Target, 4-coumarate–CoA ligase from Mesangiospermae: MASHGDIGYVDVDDEVFIVDRMKELIKYKGFQVAPAELEALLISHPSIVDAAVISQKDEVAGEVPIAFVVRSDLKLNEVVVKEFISKQVVYYKRLHKVYFVDVIPRSSAGKIIRKDLRARLANSIA

Starting nanobody (numbered sequentially along the chain): QVQLQESGGGLVQAGGSLRLSCAASGSSISNKPAGWYRQAPGKQREFVAISTYGGTLYAGSVKGRFTISRDNAKNTVYLQMNSLEPEDTAVYYCNVKDRGRIYWGQGTQVTVSA

Predicted structure:
């Protein structure tokens, strides 16, 4: 597996090699959850065009995973997305909330501009 | 607009190998998710493999046997399929996800005889 400087992870049922930066890890009740693992799973869905996962503070868990999803089919709702993920991951990697958006902000190299998503989350909560 | 053409399908005996190609035109697929899906008769289209922004993901049923790769210079995505089984028989489709849309190829038939 990759070092903690370039965080890699392995799915409990399948071997997936996706590297995330340490600062982007979501800390759910002491478990580390890599956004990139959840993002890859989301994007594998034939009706999800793009996805990003960030942390949200939670009084009980410390942090919980939040997904932003660009969908190609309006019938794809939050319940369906949560179920799709829950069947593929251990409980502490499950999505707490799913927001549907028109675009995921990305650099020309394809990297998610997470500060824009965090600002968007802050505005929708307020 | 992205246009996708799959090729490399055919008839192969169990245990054999095939390499599928998905050639893209109309736009570069560099930095864009590109994946393979398959549909057997009477079944729903299922995920096989995807190459995303920094990694790959495989369906459990093909892990260790199939490898997705890409050649950005040729604007092409590949699926190397080894140790093929009759249950791998399906029409294989590639897709590319770009700017709010999903583009699909027309598919290539893979038939694995016992």
């Amino acid at each position: 597996m990759a070092s903690h400087g370039d965080i890699g992870y392995v799915d409990v049922d399948d071997e997936v090699f996706i590297v995330d930066r340490m600062k982007e890890l979501i800390k759910y009740k002491g478990f580390q959850v890599a956004p990139a693992e959840l993002e890859a799973l989301l994007i594998s869905h034939p009706s999800i065009v793009d996805a990003a996962v960030i942390s949200q503070k939670d009084e009980v868990a410390g942090e919980v995973p939040i997904a932003f999803v660009v969908r190609s089919d309006l019938k794809l709702n939050e319940v369906v997305v949560k179920e799709f993920i829950s069947k593929q991951v251990v409980y502490y990697k499950r999505l707490h909330k799913v927001y549907f958006v028109d675009v995921i902000p990305r650099s020309s190299a394809g990297k998610i501009i997470r500060k824009d998503l965090r600002a968007r989350l802050a505005n929708s909560i307020a | 607009q992205v246009q996708l053409q799959e090729s490399g399908g055919g008839l192969v005996q169990a245990g054999g190998s095939l390499r599928l190609s998905c050639a893209a035109s109309g736009s570069s697929i560099s930095n864009k998710p590109a994946g393979w899906y398959r549909q057997a008769p009477g079944k729903q289209r299922e995920f096989v493999a995807i190459s995303t922004y920094g990694g790959t993901l495989y369906a459990g049923s093909v892990k260790g046997r199939f490898t997705i790769s890409r050649d950005n210079a040729k604007n092409t995505v590949y699926l190397q399929m080894n140790s093929l089984e009759p249950e791998d028989t399906a029409v294989y489709y590639c897709n590319v996800k770009d700017r709010g849309r999903i583009y699909w190829g027309q598919g290539t038939q893979v038939t694995v005889s016992a």

All structures and binding effects described here are computed predictions, and none has been measured.

## Variant 1: Leu57→Gln

For the binder carrying Leu57→Gln, association with the target is predicted to be disfavored relative to the baseline (the best design so far, here the starting nanobody). In CDR2, Leu57 rests against Leu41 of a target helix. Gln57 meets Ala40 instead, the binder shifts, and its Tyr53 loses contact with target Ile43 and Arg106. A polar amide probably suits this nonpolar patch less well than leucine.

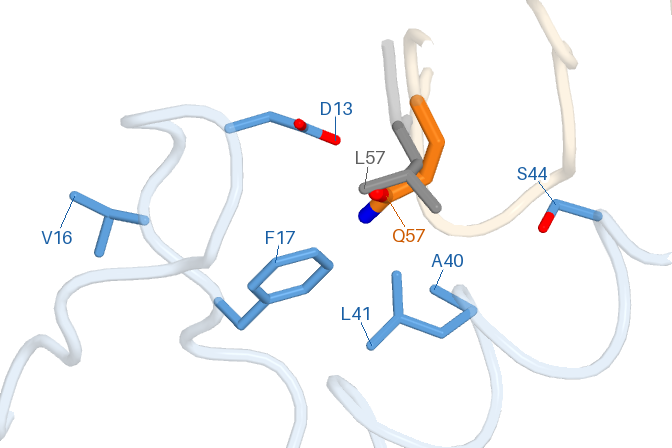
Leu57→Gln near target Ala40, Leu41 and Ser44, with the old side chain in gray, the new one in orange and target residues in blue. Dashes in these pictures mark polar contacts in a single prediction; some don't hold up in repeat predictions, and the text doesn't count them.

## Variant 2: Ile50→Met/Thr52→Ile

With Ile50→Met/Thr52→Ile, predicted binding holds steady. Met50 keeps this CDR2 position's contacts with target Ile43 and Ser44 and adds Ala40, while Ile52 settles against Ile43, which threonine only grazes. As the binder moves, its Tyr53 gains a hydrogen bond to target Arg106 but leaves Ile43, its Lys97 trades packing on Ile48 for Ile43, and its Ile102 leaves Ser72. Gains and losses may cancel, and the baseline is retained.

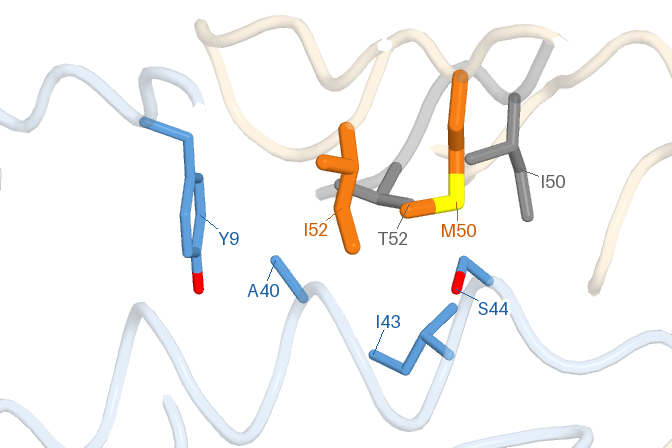
Ile50→Met/Thr52→Ile with target Tyr9, Ala40, Ile43 and Ser44.

## Variant 3: Ile50→Ser

If the binder undergoes Ile50→Ser, its complex with the target is expected to form less readily. Ile50 covers Ile43 and Ser44 on the target helix, whereas Ser50 makes no lasting contact and the binder repositions. Serine is probably too short and polar to fill this space.

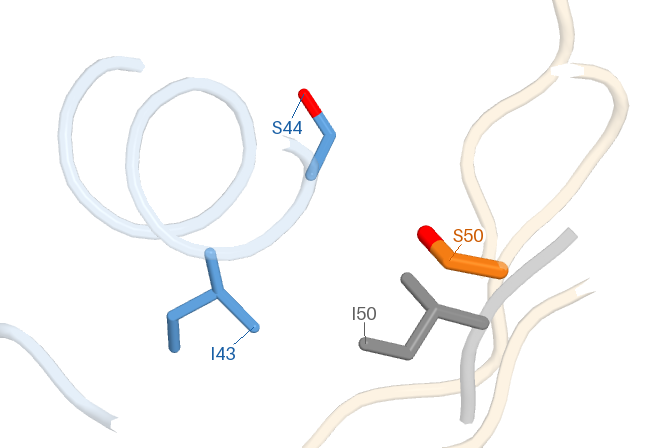
Ile50→Ser with target Ile43 and Ser44.

## Variant 4: Gly55→Trp

Compared with the baseline, Gly55→Trp gives better predicted binding. Gly55, in CDR2, has no persistent contact with the target. The indole of Trp55 spreads over target Tyr9 and Phe17 and the helical residues Ala36, Glu37 and Ala40, and in the adjusted pose binder Thr52 also reaches Ala40. Burial of this additional surface plausibly explains the gain. This variant becomes the baseline.

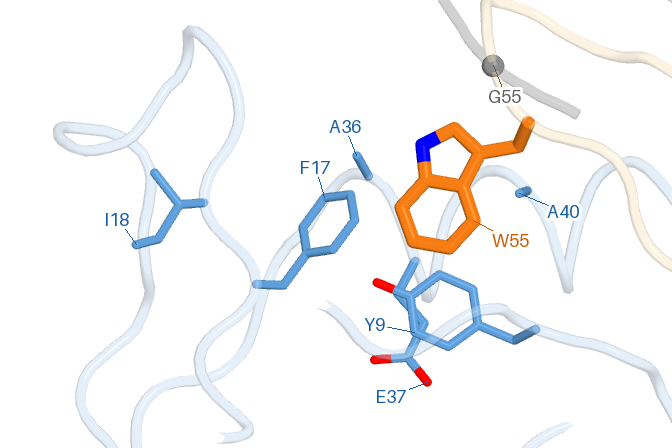
Gly55→Trp with target Tyr9, Phe17, Ala36, Glu37 and Ala40.

## Variant 5: Leu57→Met

When Leu57→Met is made in this binder, predicted binding goes down. Leu57 now lies against target Ile7, Ala40 and Leu41. Met57 keeps Ala40 but exchanges the other two for Val10 and Ser44. The binder shifts, bringing its Lys63 against target Asp11 and drawing its Thr52 away from Ala40. Since methionine is also nonpolar, the result suggests that leucine's branched shape matters.

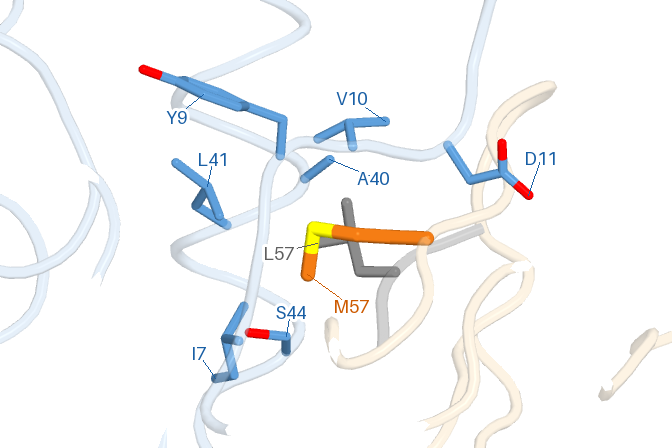
Leu57→Met with target Ile7, Val10, Asp11, Ala40, Leu41 and Ser44.

## Variant 6: Ile50→Phe

The predicted effect of Ile50→Phe is that binding gets weaker. Phe50 touches target Ile43 and Ser44 just as isoleucine does, but nearby binder Tyr53 loses its packing against Ile43 and Arg106. The rigid ring may crowd its CDR2 neighbors. Together with the serine and methionine variants, this points to a medium-sized aliphatic side chain at position 50.

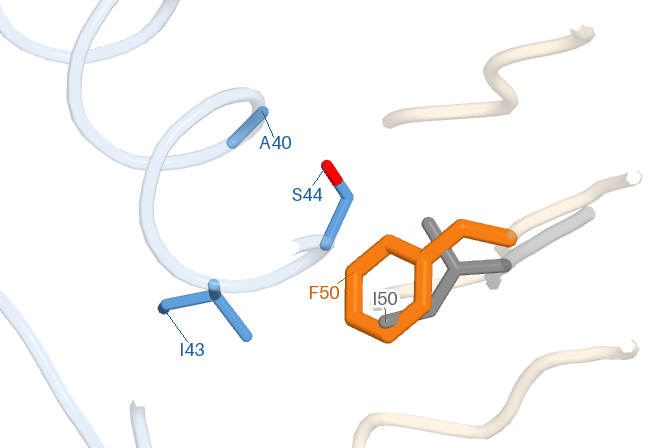
Ile50→Phe with target Ala40, Ile43 and Ser44.

## Variant 7: Tyr53→Phe/Gly100→Leu

For the binder carrying Tyr53→Phe/Gly100→Leu, modelled association is on par with the baseline. Phe53 stays against target Arg106 but gives up Ile43. In CDR3, Gly100 only brushes target Val49, whereas Leu100 reaches Val103. The pose changes, and binder Thr52, Trp55 and Leu57 pick up target Ile43, Ile18 and Val10, respectively. These added contacts bring no net gain, and the effects of the two substitutions cannot be separated. Neither is kept.

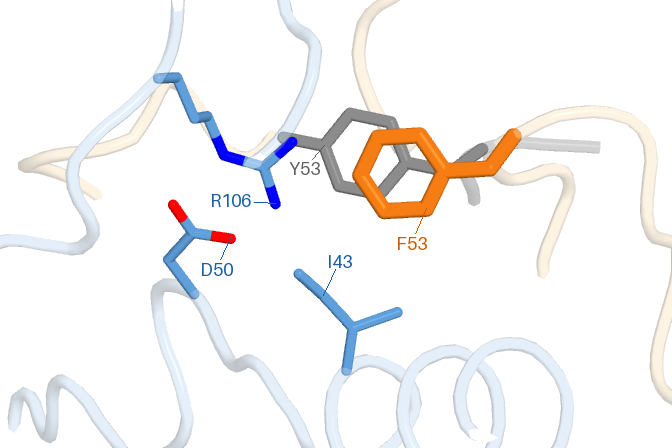
Tyr53→Phe with target Ile43, Asp50 and Arg106.

## Variant 8: Lys97→Ala

With Lys97→Ala, predicted binding weakens sharply. Lys97, in CDR3, hydrogen-bonds to the backbone of target Ile43, His45 and Ile48, where the helix gives way to a loop, and lies along Ile48 and Val49. A lysine ammonium group is well suited to the free carbonyl oxygens at the end of a helix. Alanine offers neither the reach nor the donors, and the variant cannot be placed reliably on the target, which suggests that Lys97 anchors the interface.

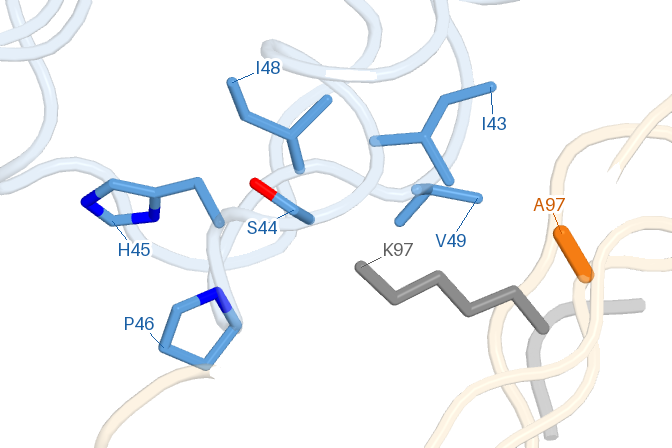
Lys97→Ala with target Ile43, Ser44, His45, Pro46, Ile48 and Val49.

## Variant 9: Leu57→Gln/Arg101→Ile

If the binder undergoes Leu57→Gln/Arg101→Ile, the complex is expected to form much less readily. The pose shifts, and Gln57 retains target Leu41 but loses Ile7 and Ala40. In CDR3, position 101 only skims target Val49 as either arginine or isoleucine. Glutamine probably contributes, since it is unfavorable alone in variant 1, but the size of the loss cannot be assigned to either substitution.

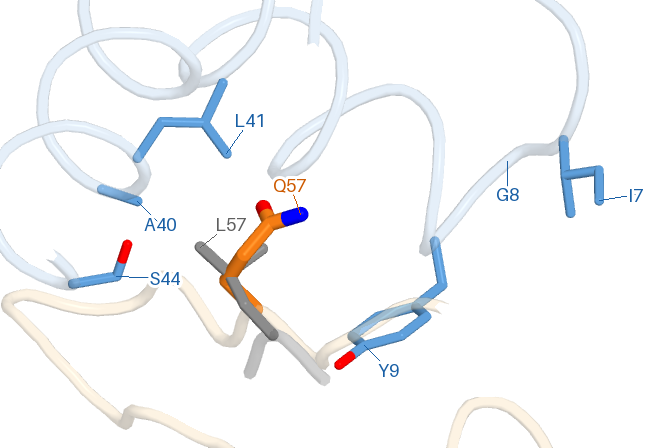
Leu57→Gln with target Ile7, Ala40, Leu41 and Ser44.

## Variant 10: Leu57→His

Compared with the baseline, Leu57→His gives worse predicted binding. Of leucine's target partners, Ile7, Ala40 and Leu41, histidine keeps only Leu41. The flat, polar imidazole seems unable to bridge the target's loop and helix as leucine does.

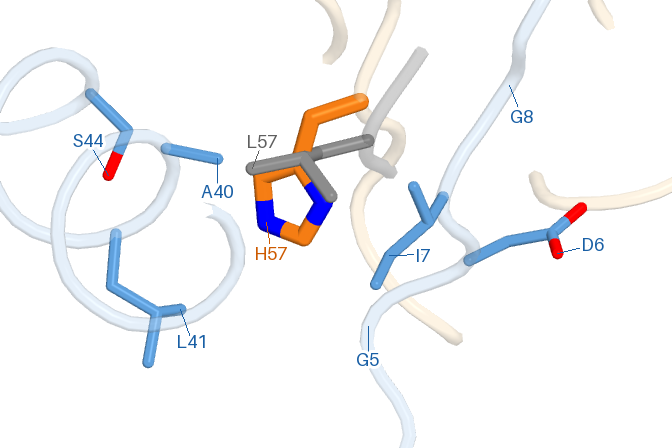
Leu57→His with target Ile7, Gly8, Ala40, Leu41 and Ser44.

## Variant 11: Gly100→Thr

When Gly100→Thr is made, predicted binding goes up. Glycine has only a marginal contact with target Val49, while Thr100 sits against Val103 in a target loop. The binder adjusts, and its Arg99 forms a hydrogen bond to the backbone of target Ile104. Leu100 also reaches Val103 in variant 7 without a net gain, so the benefit may involve the backbone bond or a stiffening of CDR3 by β-branched threonine. This variant becomes the baseline.

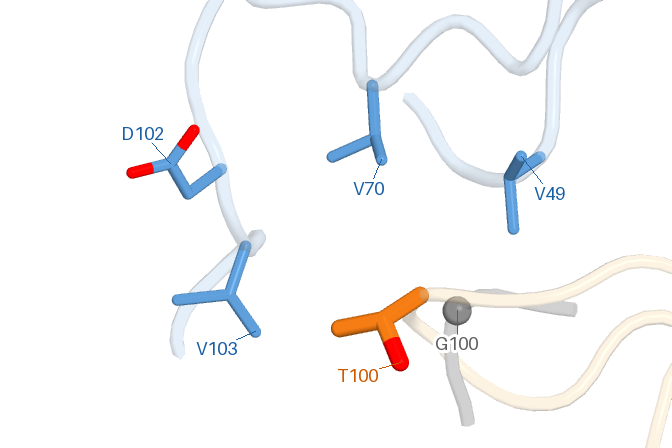
Gly100→Thr with target Val49, Val70, Asp102 and Val103.

## Variant 12: Trp55→Gly

The predicted effect of Trp55→Gly is that binding gets neither stronger nor weaker. The reversion removes packing against target Ala36, Glu37 and Ala40, and the binder shifts. The contacts do not explain why this costs so little, given the gain in variant 4. Tryptophan may matter less once binder Thr100 is present. The baseline keeps Trp55.

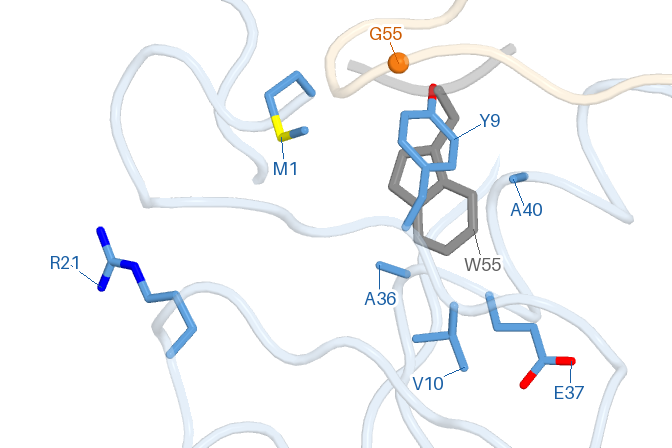
Trp55→Gly with target Tyr9, Ala36, Glu37 and Ala40.

## Variant 13: Arg101→Glu

For the binder carrying Arg101→Glu, predicted association is comparable to that of the baseline. Both side chains make only glancing contact with target Val49, although the pose moves. Tolerance of a charge reversal suggests that this position lies at the edge of the interface. Arg101 is retained.

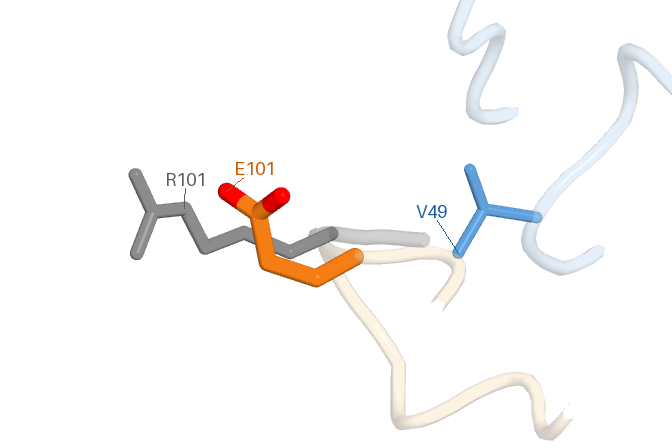
Arg101→Glu with target Val49.

## Variant 14: Thr52→Val/Ile102→Pro

With Thr52→Val/Ile102→Pro, predicted binding improves. Val52 replaces a hydroxyl with a methyl group, keeping target Ala40 and adding Ile43. In CDR3, Pro102 holds target Val49 and Ser72 but loses Ser47. In the shifted pose, binder Arg99 gives up its hydrogen bond to target Ile104 and approaches the like-charged Arg106. Better nonpolar packing in CDR2 or a more rigid CDR3 may outweigh these costs, but neither substitution is tested alone. Both enter the baseline.

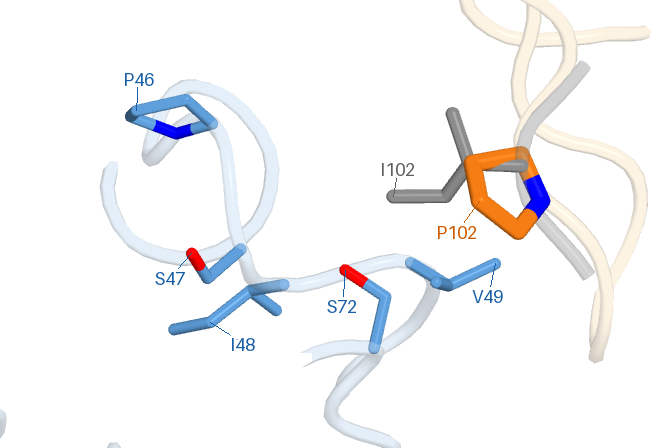
Ile102→Pro with target Pro46, Ser47, Ile48, Val49 and Ser72.

## Variant 15: Pro102→Asp

If the binder undergoes Pro102→Asp, the complex is expected to form about as readily. The binder's Asp102 keeps target Val49 and loses Ser72, while its Lys97 exchanges packing on Ile48 for Ile43. Acceptance of a charged residue implies that the site is partly exposed and that proline's rigidity is not essential. Pro102 stays in the baseline.

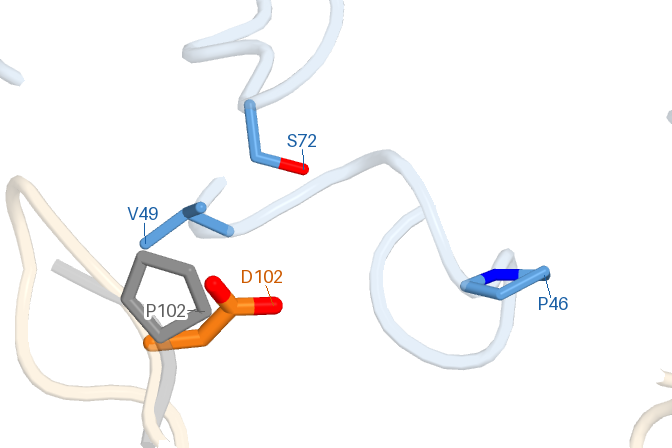
Pro102→Asp with target Pro46, Val49 and Ser72.

## Variant 16: Leu57→Thr

Compared with the baseline, Leu57→Thr gives poorer predicted binding. The shorter threonine touches target Leu41 but no longer Ile7 or Ala40. The binder also shifts, separating its Tyr53 from target Ile43 and its Pro102 from Ser72. As with glutamine, methionine and histidine, the replacement appears unable to reproduce leucine's fit.

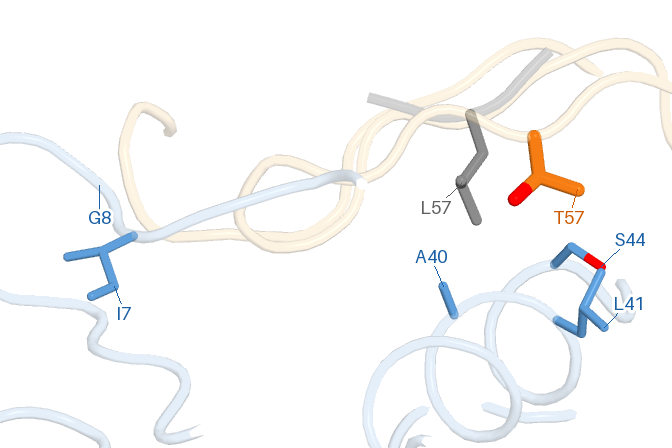
Leu57→Thr with target Ile7, Ala40, Leu41 and Ser44.

## Variant 17: Pro33→Ile

When Pro33→Ile is made, predicted binding drops. This CDR1 position contacts target Ile43 with either side chain, but in the variant binder Tyr53 loses its own contact with Ile43. Isoleucine may crowd the tyrosine, or proline may be needed to shape the loop. The baseline is unchanged.

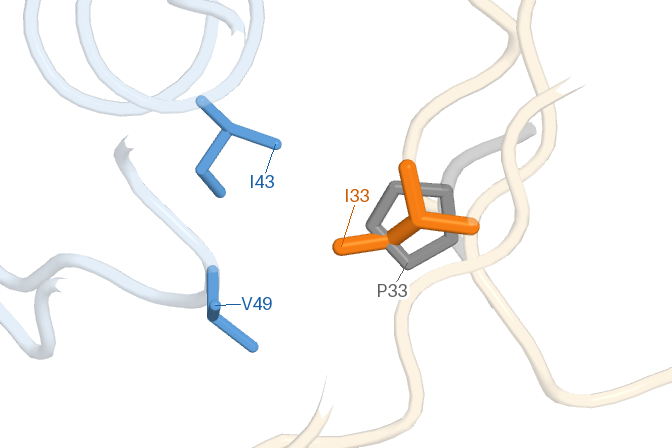
Pro33→Ile with target Ile43 and Val49.

## Final design and target preferences

The best design overall is variant 14, which carries Thr52→Val/Gly55→Trp/Gly100→Thr/Ile102→Pro. It is predicted to bind far better than the starting nanobody, and its interface is modelled with confidence.

Final sequence: QVQLQESGGGLVQAGGSLRLSCAASGSSISNKPAGWYRQAPGKQREFVAISVYGWTLYAGSVKGRFTISRDNAKNTVYLQMNSLEPEDTAVYYCNVKDRTRPYWGQGTQVTVSA

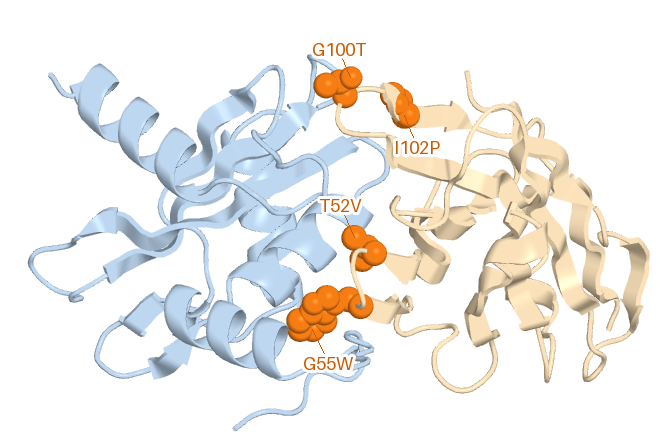
The whole final complex, with the target in pale blue, the binder in pale orange and side chains that differ from the start as orange spheres.

The predictions favor a binder that covers the target helix from Ala36 to Ser44 and caps its end. Lysine at binder position 97 supplies that cap through hydrogen bonds to the backbone of target Ile43, His45 and Ile48. Binder framework residues Tyr37, Phe47 and Trp104 flank it around target Ser44 and Pro46, although none is varied here.

Along the helix, the predictions favor closely fitted nonpolar side chains. Binder position 57 prefers leucine, against target Ile7, Ala40 and Leu41. Target Ile43 is enclosed by binder Pro33, a medium-sized aliphatic residue at 50, Val52 and the ring of Tyr53, whose packing is lost in several variants with weaker predicted binding. Tryptophan at binder position 55 extends the coverage, but its benefit depends on the background. In CDR3, threonine is favored over glycine at 100, beside target Val103, while 101 and 102 each tolerate an acidic residue.

The substitutions to avoid, according to the predictions, are removal of the Lys97 side chain, polar residues or methionine at 57, a small polar or bulky aromatic residue at 50, and isoleucine in place of Pro33.